# Editing an antibody Fv against an RNase H type-1 domain

The target is an RNase H type-1 domain-containing protein, possibly represented here by just one domain. The site is a patch of strands flanked by helices and loops, and the binder is an antibody Fv.

Target sequence: MIKVYIDASTKGNPGPSGGGILIIHENKQEQLTVPLSDGSNHQAEFEVFLKTLEILKEKGWVNETILCYSDSKVLVSTIDKNHTNNESFSSLLYEIQQLLAQFHLLILQWIPESKNKGADNLARQALQKQLNP

Starting Fv: VH: EVQLVESGGGLIQPGGSLRLSCAASGFNIGFQHISWVRQAPGKGLEWVSVILAGDKTYYADSVKGRFTISRDNSKNTLYLQMSSLRAEDTAVYYCARLAVAGSGYWGQGTMVTVSS VL: DIQMTQSPFTLSASVGDRVTITCRASQSISDFLNWYQQKPGKAPKLLIYAAGFLGSGVPSRFSGSESGTDFTLTISSLQPEDFATYYCQQLYSTPWTFGQGTKVEIK

In silico complex, binder last:
């Protein structure tokens, strides 16, 4: 069983962005920082989720039961409704859908920001790497 | 607003077939984990079947081989095809979506009565 | 298959009481547990997801906790609208089994 916490951090809106990914697998933590494209803070949340799915697939975990946590209501509600009227998210949603279909069981759940401090800290570290290469 | 509306229930004789529908609105049914759950009169909840985001399907042992879950994205509708019905299949049938954003969505249910 | 053993089956309580309902999973299910409330003639309503998070619009008097394979639903101060049947459900592995239910009745 796998738990994943994700968050993104953006300087400005739009602006440089970094992603934080905290993976808990068999009681072991993996802490990842990932670069994200410049964009809005909402676009950054979608991109970190997409990169998370890519990383989980690369690790060979598509057949696992996975619970993924995000504090982005826009991301979670868009995945939940499987629809967006916002053209800036539509290509990201399509890519996410193609990856989600490859997973046995992955559930994306919303959590309050106060419960996502680990991923938030990693996202801020990732942003600093973007700002100070 | 998210809604799930079941239909197609009724009285059927043992050995008969029936198709239940669950019309979804307020979200697109594709790439969702959606279940059928039933409740016999005066009894608890029993999970029946699920179609997962990748279109894999799973069934309770009590219905495996007799029931088929499917969805039609163009109609935004989930189905449960039931065959070889037995008296113990008598229940209210709900469609239910897993809570993803802290909201769980259940339909109002449709009654299936299997009796000679 | 994962069995969910719910207790008690019936509980009598008064308005204002603290009520505790327990579910035990037959194996580890991580946070993959939901709690539901059902009133007679109505569909179930989500109360708690991922073992401890409140569903949308659910009053803060409801809370969920876990210890190993034991999961607890607590109502801190029972209200008249809380007399209902409560179910747990695991979502870790199919079949996504429910507990047998706990009916909370007026004392």
């Amino acid at each position: 069983m796998i738990k994943v916490y994700i968050d993104a951090s953006t300087k400005g809106n739009p602006g440089p962005s970094g992603g934080g990914i905290l993976i808990i697998h068999e009681n072991k933590q993996e802490q990842l920082t990932v670069p994200l494209s410049d964009g809005s803070n909402h676009q950054a949340e979608f991109e970190v989720f997409l990169k998370t799915l890519e990383i989980l697939k690369e690790k060979g975990w598509v057949n696992e039961t996975i619970l993924c946590y995000s504090d982005s209501k826009v991301l979670v509600s868009t995945i939940d409704k499987n629809h967006t009227n916002n053209e800036s998210f539509s290509s990201l949603l399509y890519e996410i859908q193609q990856l989600l279909a490859q997973f046995h069981l992955l559930i994306l759940q919303w959590i309050p920001e106060s419960k996502n401090k680990g991923a938030d800290n990693l996202a801020r570290q990732a942003l600093q790497k973007q700002l100070n290469p | 607003e998210v809604q799930l509306v079941e239909s197609g229930g009724g009285l059927i004789q043992p050995g008969g077939s029936l198709r239940l529908s669950c019309a979804a609105s307020g979200f697109n049914i594709g790439f969702q984990h959606i279940s059928w759950v039933r409740q016999a009169p005066g009894k608890g909840l029993e999970w029946v079947s699920v179609i997962l985001a990748g279109d894999k399907t799973y069934y309770a042992d009590s219905v495996k081989g007799r029931f088929t879950i499917s969805r039609d994205n163009s109609k935004n509708t989930l189905y449960l095809q039931m065959s070889s019905l037995r008296a113990e299949d008598t229940a209210v049938y709900y469609c239910a979506r897993l809570a993803v954003a802290g909201s769980g969505y259940w339909g109002q249910g449709t009654m299936v009565t299997v009796s000679s | 298959d994962i069995q969910m053993t719910q207790s008690p089956f019936t509980l009598s309580a008064s308005v204002g009481d603290r009520v505790t309902i327990t579910c035990r999973a037959s194996q580890s299910i991580s946070d993959f547990l939901n709690w539901y409330q059902q009133k007679p003639g109505k569909a179930p309503k989500l109360l708690i997801y991922a073992a401890g998070f409140l569903g949308s619009g659910v009053p803060s008097r409801f809370s969920g906790s876990e210890s190993g394979t034991d999961f607890t639903l607590t109502i801190s101060s029972l209200q008249p609208e809380d007399f209902a049947t409560y179910y747990c459900q695991q979502l870790y592995s199919t079949p996504w089994t429910f507990g047998q239910g706990t009916k909370v009745e007026i004392k």

Numbering is sequential along each chain, rather than following an antibody scheme. H: and L: mark heavy- and light-chain residues; unprefixed residues belong to the target. All structures and binding changes here are computational predictions, not observations.

Each design is built on the reference, the best design so far, and compared with it. The starting Fv is the first reference.

## Design 1: H:F27N/H:G30L

H:F27N/H:G30L is predicted to hurt binding badly. In the reference, these CDR-H1 residues meet the K81–N82 stretch: H:F27 rests against K81, and the H:G30 backbone hydrogen-bonds to N82. The variant cannot be placed reliably, so its contacts are unknown. Losing the ring or crowding the glycine position could each disturb the loop. Neither edit is kept.

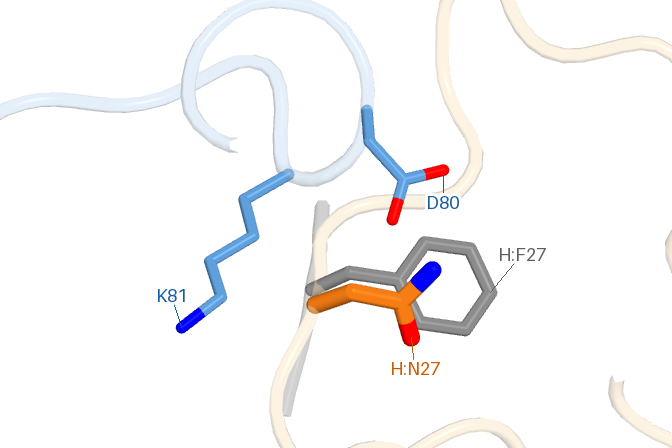
H:F27N beside D80 and K81, with the old side chain gray, the new one orange and target residues blue. The close-ups each come from a single predicted structure, whose polar contacts are dashed; the text counts only contacts that most of the models share.

## Design 2: H:F31W/H:Y58L/L:D31P

The modelled effect of H:F31W/H:Y58L/L:D31P is strongly unfavorable. Before editing, H:F31 lies against N82, Q97 and A101, while H:Y58 in CDR-H2 contacts and hydrogen-bonds to H104. In CDR-L1, L:D31 forms a salt bridge with K3 and a hydrogen bond with Y69.

Again there is no trustworthy pose. Tryptophan needs more room, leucine lacks the hydroxyl, and proline removes the charge while constraining the backbone. Any of these might contribute, and the reference stands.

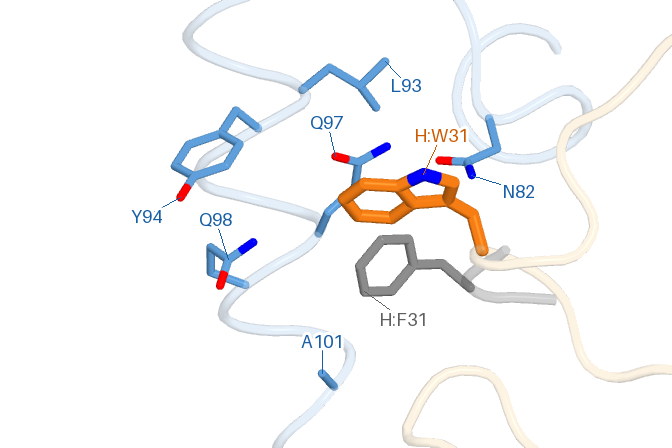
H:F31W near N82, Q97 and A101, with the variant laid onto the earlier design's pose.

## Design 3: L:F53Y/L:L91F

After L:F53Y/L:L91F, predicted affinity is higher. In CDR-L2, L:Y53 keeps the phenylalanine's contacts with I111, P112 and K115. In CDR-L3, L:L91 only grazes L105, whereas L:F91 settles against I107, which L:F32 no longer contacts.

An aromatic ring plausibly suits this hydrophobic strand residue, but the gain cannot be assigned to either edit alone. Both enter the reference.

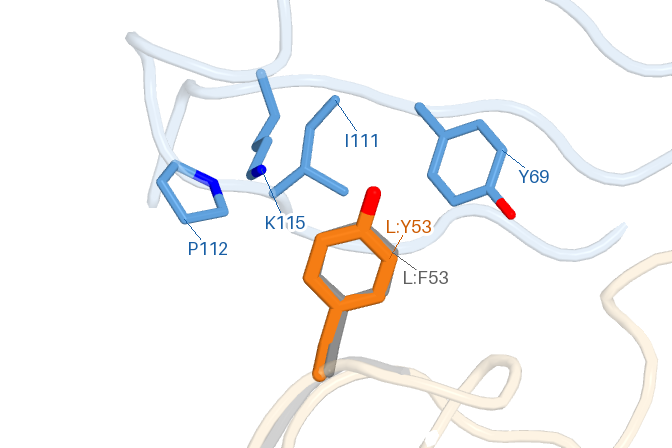
L:F53Y with Y69, I111, P112 and K115.

## Design 4: H:L52T

On its own, H:L52T is predicted to be strongly affinity-reducing. The CDR-H2 leucine lies against H104, which threonine hardly reaches. In the light chain, L:F32 also loses its contact with I66, and L:Y92 its packing against T65.

The shorter, more polar side chain probably covers the histidine poorly, and the distant losses suggest that the Fv shifts. Leucine stays.

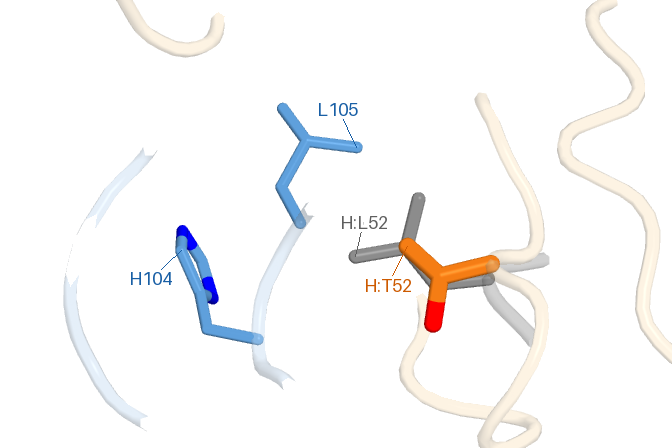
H:L52T beside H104 and L105.

## Design 5: H:G54S/L:Y53W

Should H:G54S/L:Y53W be made, recognition of the target is expected to deteriorate sharply. H:G54 in CDR-H2 only brushes A101, and serine adds a similarly faint contact with F103. L:W53 retains I111, P112 and K115 and also reaches Y69.

These contacts do not explain the drop, though they show that touching more of the target need not improve the prediction. Both edits are discarded.

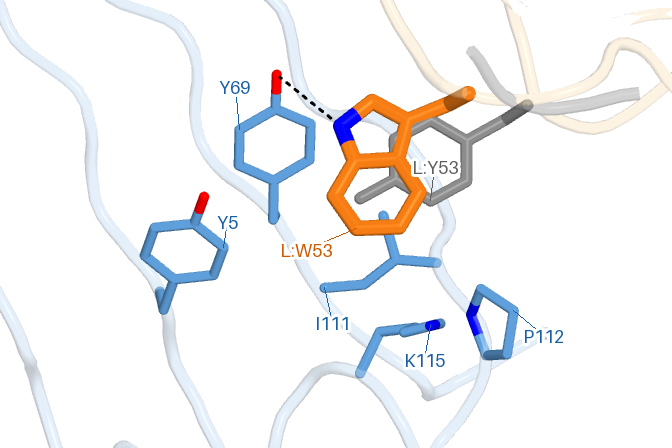
L:Y53W among Y5, Y69, I111, P112 and K115.

## Design 6: H:G54A/H:Y105N/L:F91Y

For this binder, H:G54A/H:Y105N/L:F91Y greatly hinders predicted binding. H:A54 skims A101 and F103, much as serine does. In CDR-H3, H:Y105 has a marginal contact with D80, and asparagine makes no lasting target contact. L:Y91 still meets I107.

The added hydroxyl may be poorly accommodated beside that hydrophobic residue, or H:Y105 may support its own loop, but the small contact changes establish neither explanation. The reference is unchanged.

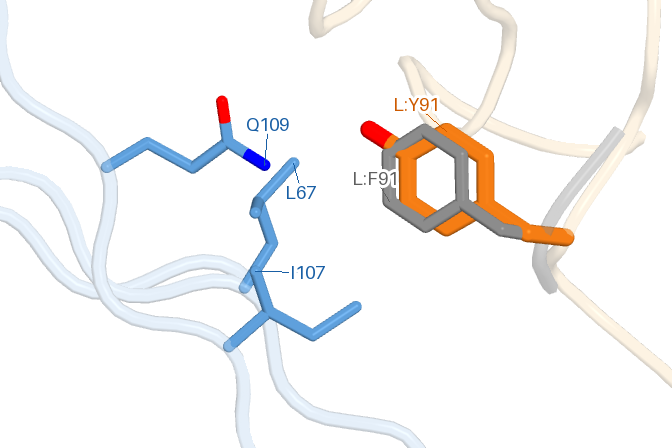
L:F91Y with L67, I107 and Q109.

## Design 7: H:A99S/L:Y49E

Evaluated in the model, H:A99S/L:Y49E hurts binding severely. H:A99 in CDR-H3 sits against I107; serine gives this up for a hydrogen bond to D80. The framework residue L:Y49 lies along Q109 and hydrogen-bonds to the W110 backbone, whereas glutamate only hydrogen-bonds to Q109.

Both edits trade packing for polar contacts. Since polar groups must shed water to bind, the new bonds may not repay what is lost. Neither edit is adopted.

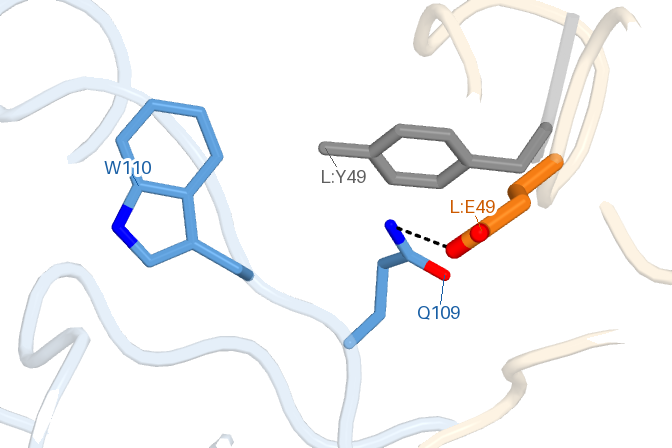
L:Y49E beside Q109 and W110.

## Design 8: L:S30N/L:Y53F

The computed effect of L:S30N/L:Y53F is unfavorable. L:S30 in CDR-L1 contacts M1; asparagine keeps that contact and also touches and hydrogen-bonds to K3. L:F53 retains I111, P112 and K115 and adds Y69.

The contacts offer no clear cause. The result is compatible with a preference for tyrosine at L:53, but the asparagine could also be responsible. The reference stays.

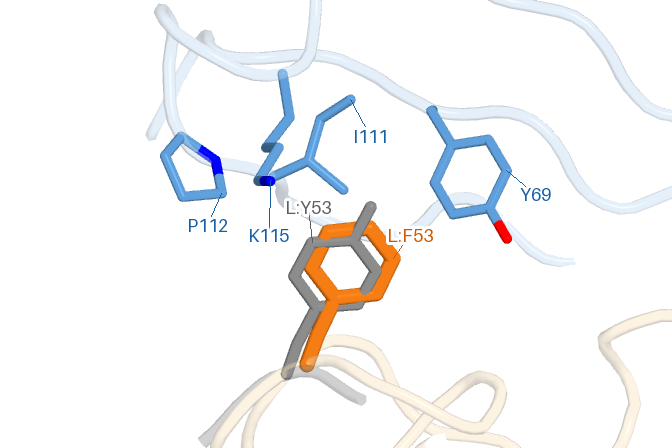
L:Y53F with Y69, I111, P112 and K115.

## Design 9: H:F31Y/H:A53F/L:Y53F

After H:F31Y/H:A53F/L:Y53F, modelled affinity is lower. H:F31 contacts Q97 and A101 in the current reference, while tyrosine contacts N82 and Q97. In CDR-H2, H:A53F turns a light touch on L100 and A101 into firm packing. L:F53 again adds Y69.

Meanwhile, H:F27 leaves K81, and H:N28 loses its hydrogen bonds to the K81 and N82 backbone. The added bulk may displace CDR-H1, although the reversion at L:53 could contribute too. None of the edits is retained.

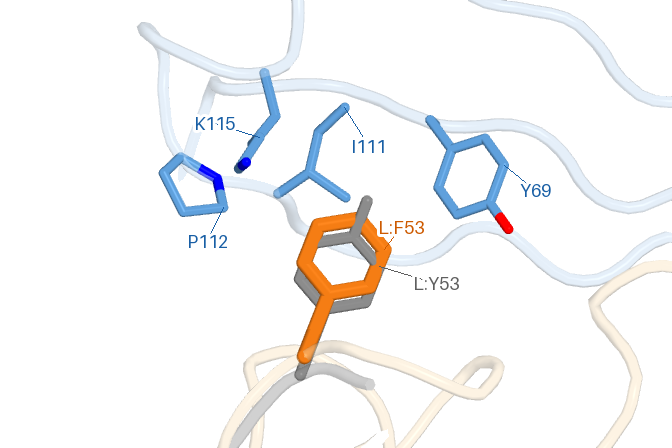
L:Y53F in this design, shown with Y69, I111, P112 and K115.

## Design 10: H:V100S

The single edit H:V100S is predicted to be affinity-enhancing. In the reference, this CDR-H3 valine makes only glancing contact with D80 and Q109. With serine, the backbone here hydrogen-bonds to Q109, and neighboring H:A101 comes to rest against D80.

Because the new bond uses the backbone, the benefit may come from a smaller, unbranched residue letting the loop settle between polar neighbors. This design becomes the reference.

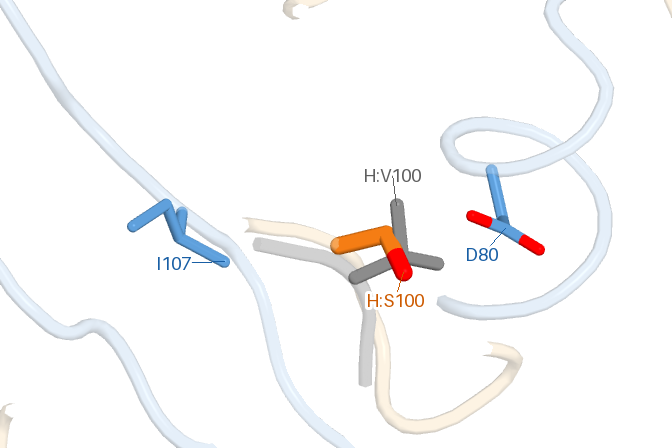
H:V100S near D80 and I107.

## Design 11: H:A99P/H:A101G

Should H:A99P/H:A101G be made, predicted recognition continues essentially unaltered. H:P99 gives up alanine's I107 contact and makes a backbone hydrogen bond to Q109. H:G101 leaves D80 and only skirts V76 and W110.

Around them, H:L98 takes up packing against I107, and H:S100 exchanges its Q109 bond for hydrogen bonds to D80 and the W110 backbone. CDR-H3 appears to find a different but comparable arrangement. The edits are not carried forward.

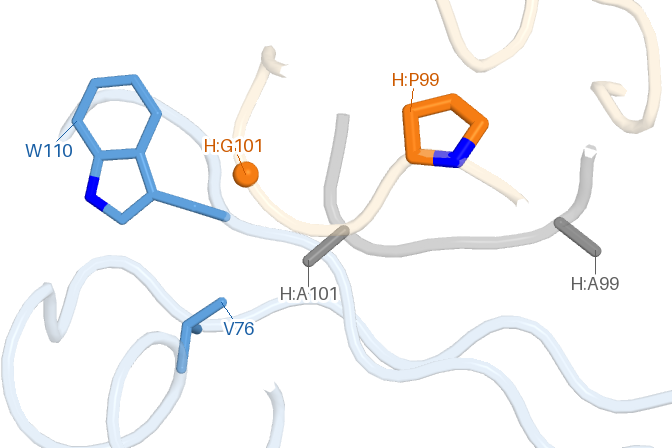
H:A101G and H:A99P with V76 and W110, the old binder laid onto the new pose.

## Design 12: H:G54N/L:D31E

For this binder, H:G54N/L:D31E is roughly binding-neutral in the model. H:N54 makes fuller contact with A101 than glycine and hydrogen-bonds to the F103 backbone. L:E31 preserves aspartate's packing and salt bridge with K3 and its hydrogen bond to Y69.

Either acid seems able to serve here, and H:54 evidently need not be glycine, though opposing effects could cancel. The reference is retained.

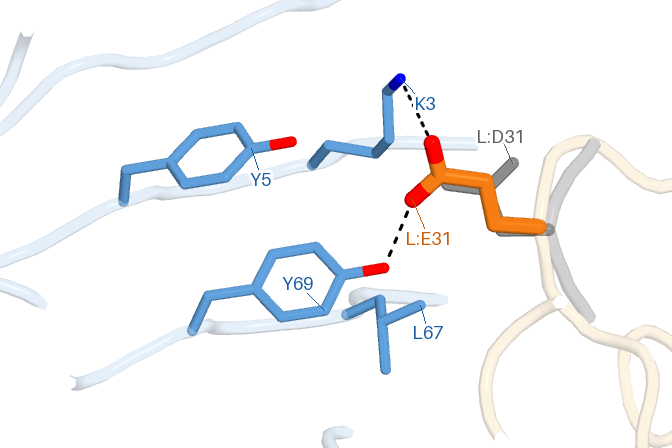
L:D31E with K3, Y5, L67 and Y69.

## Design 13: H:A101G/L:F32S/L:Y92L

By computation, H:A101G/L:F32S/L:Y92L helps binding. H:G101 replaces alanine's packing against D80 with a backbone hydrogen bond to it, while H:S100 loses its bond to Q109. In CDR-L1, L:F32 lies against T65, I66 and L67, but serine only grazes M1, T65 and L67. In CDR-L3, L:L92 preserves tyrosine's contacts with M1 and T65, including the backbone hydrogen bond to T65.

Smaller side chains may let the loops seat more comfortably. H:A101G brings no gain alongside H:A99P, so any benefit from it may depend on context, and no single edit can be credited. The whole set enters the reference.

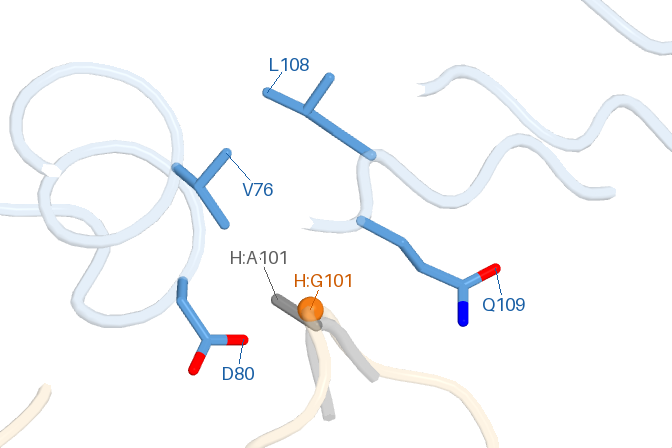
H:A101G among V76, D80, L108 and Q109.

## Design 14: H:L52I/H:S103K

The predicted effect of H:L52I/H:S103K is unfavorable. Isoleucine maintains contact with H104, and H:Y58 gains a hydrogen bond to that histidine. In CDR-H3, H:S103 hydrogen-bonds to D80, but lysine finds no stable target partner. H:A99 also loses I107, and H:G101 its bond to D80.

Despite its complementary charge, lysine may be too long for this position and unsettle the loop. A cost from isoleucine cannot be excluded. Neither edit is kept.

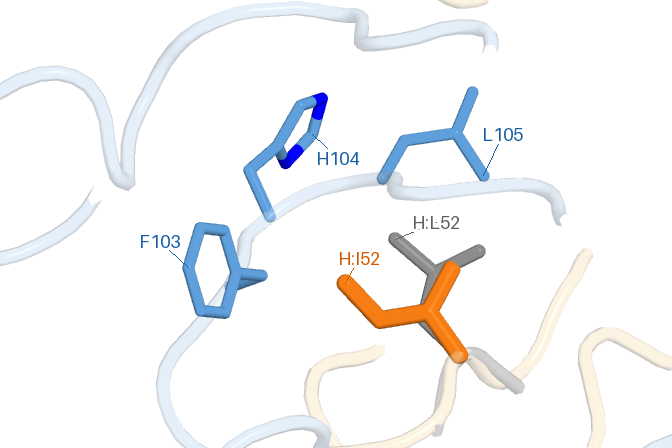
H:L52I beside F103, H104 and L105.

## The resulting Fv

Design 13 is the best overall, with far better predicted binding than the start and a confidently modelled interface. It carries H:V100S/H:A101G/L:F32S/L:F53Y/L:L91F/L:Y92L.

Final Fv: VH: EVQLVESGGGLIQPGGSLRLSCAASGFNIGFQHISWVRQAPGKGLEWVSVILAGDKTYYADSVKGRFTISRDNSKNTLYLQMSSLRAEDTAVYYCARLASGGSGYWGQGTMVTVSS VL: DIQMTQSPFTLSASVGDRVTITCRASQSISDSLNWYQQKPGKAPKLLIYAAGYLGSGVPSRFSGSESGTDFTLTISSLQPEDFATYYCQQFLSTPWTFGQGTKVEIK

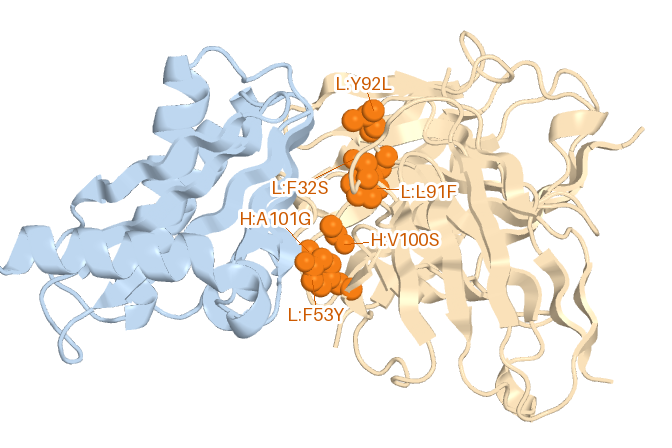
The final complex, with the target pale blue, the binder pale orange and side chains that differ from the start as orange spheres.

## What this target wants from a binder

The predictions favor small residues and polar contacts around D80. H:R97 supplies the salt bridge, the H:G101 backbone and H:S103 add hydrogen bonds, and serine outperforms valine at H:100. Nearby, H:N28, H:G30 and H:Q32 hydrogen-bond along I79–N82, flanked by the rings of H:F27 and H:F31.

From H104 through the adjoining strand, they favor nonpolar cover: H:L52 and H:Y58 at H104, H:H33 and L:W96 at L105, and H:A99 with L:F91 at I107. Tyrosines at L:49 and L:53 cover Q109–P112. An acid at L:31 pairs with K3 and Y69, while L:32 and L:92 need not be aromatic.

The clearest edit to avoid is H:L52T, whose large predicted cost is seen in isolation. Combined edits also argue, less firmly, against crowding or reshaping CDR-H1, trading packing at I107 and Q109 for polar side chains, replacing L:Y53, and putting lysine at H:103. Extra contacts alone do not reliably improve predicted binding, particularly when established ones are lost elsewhere.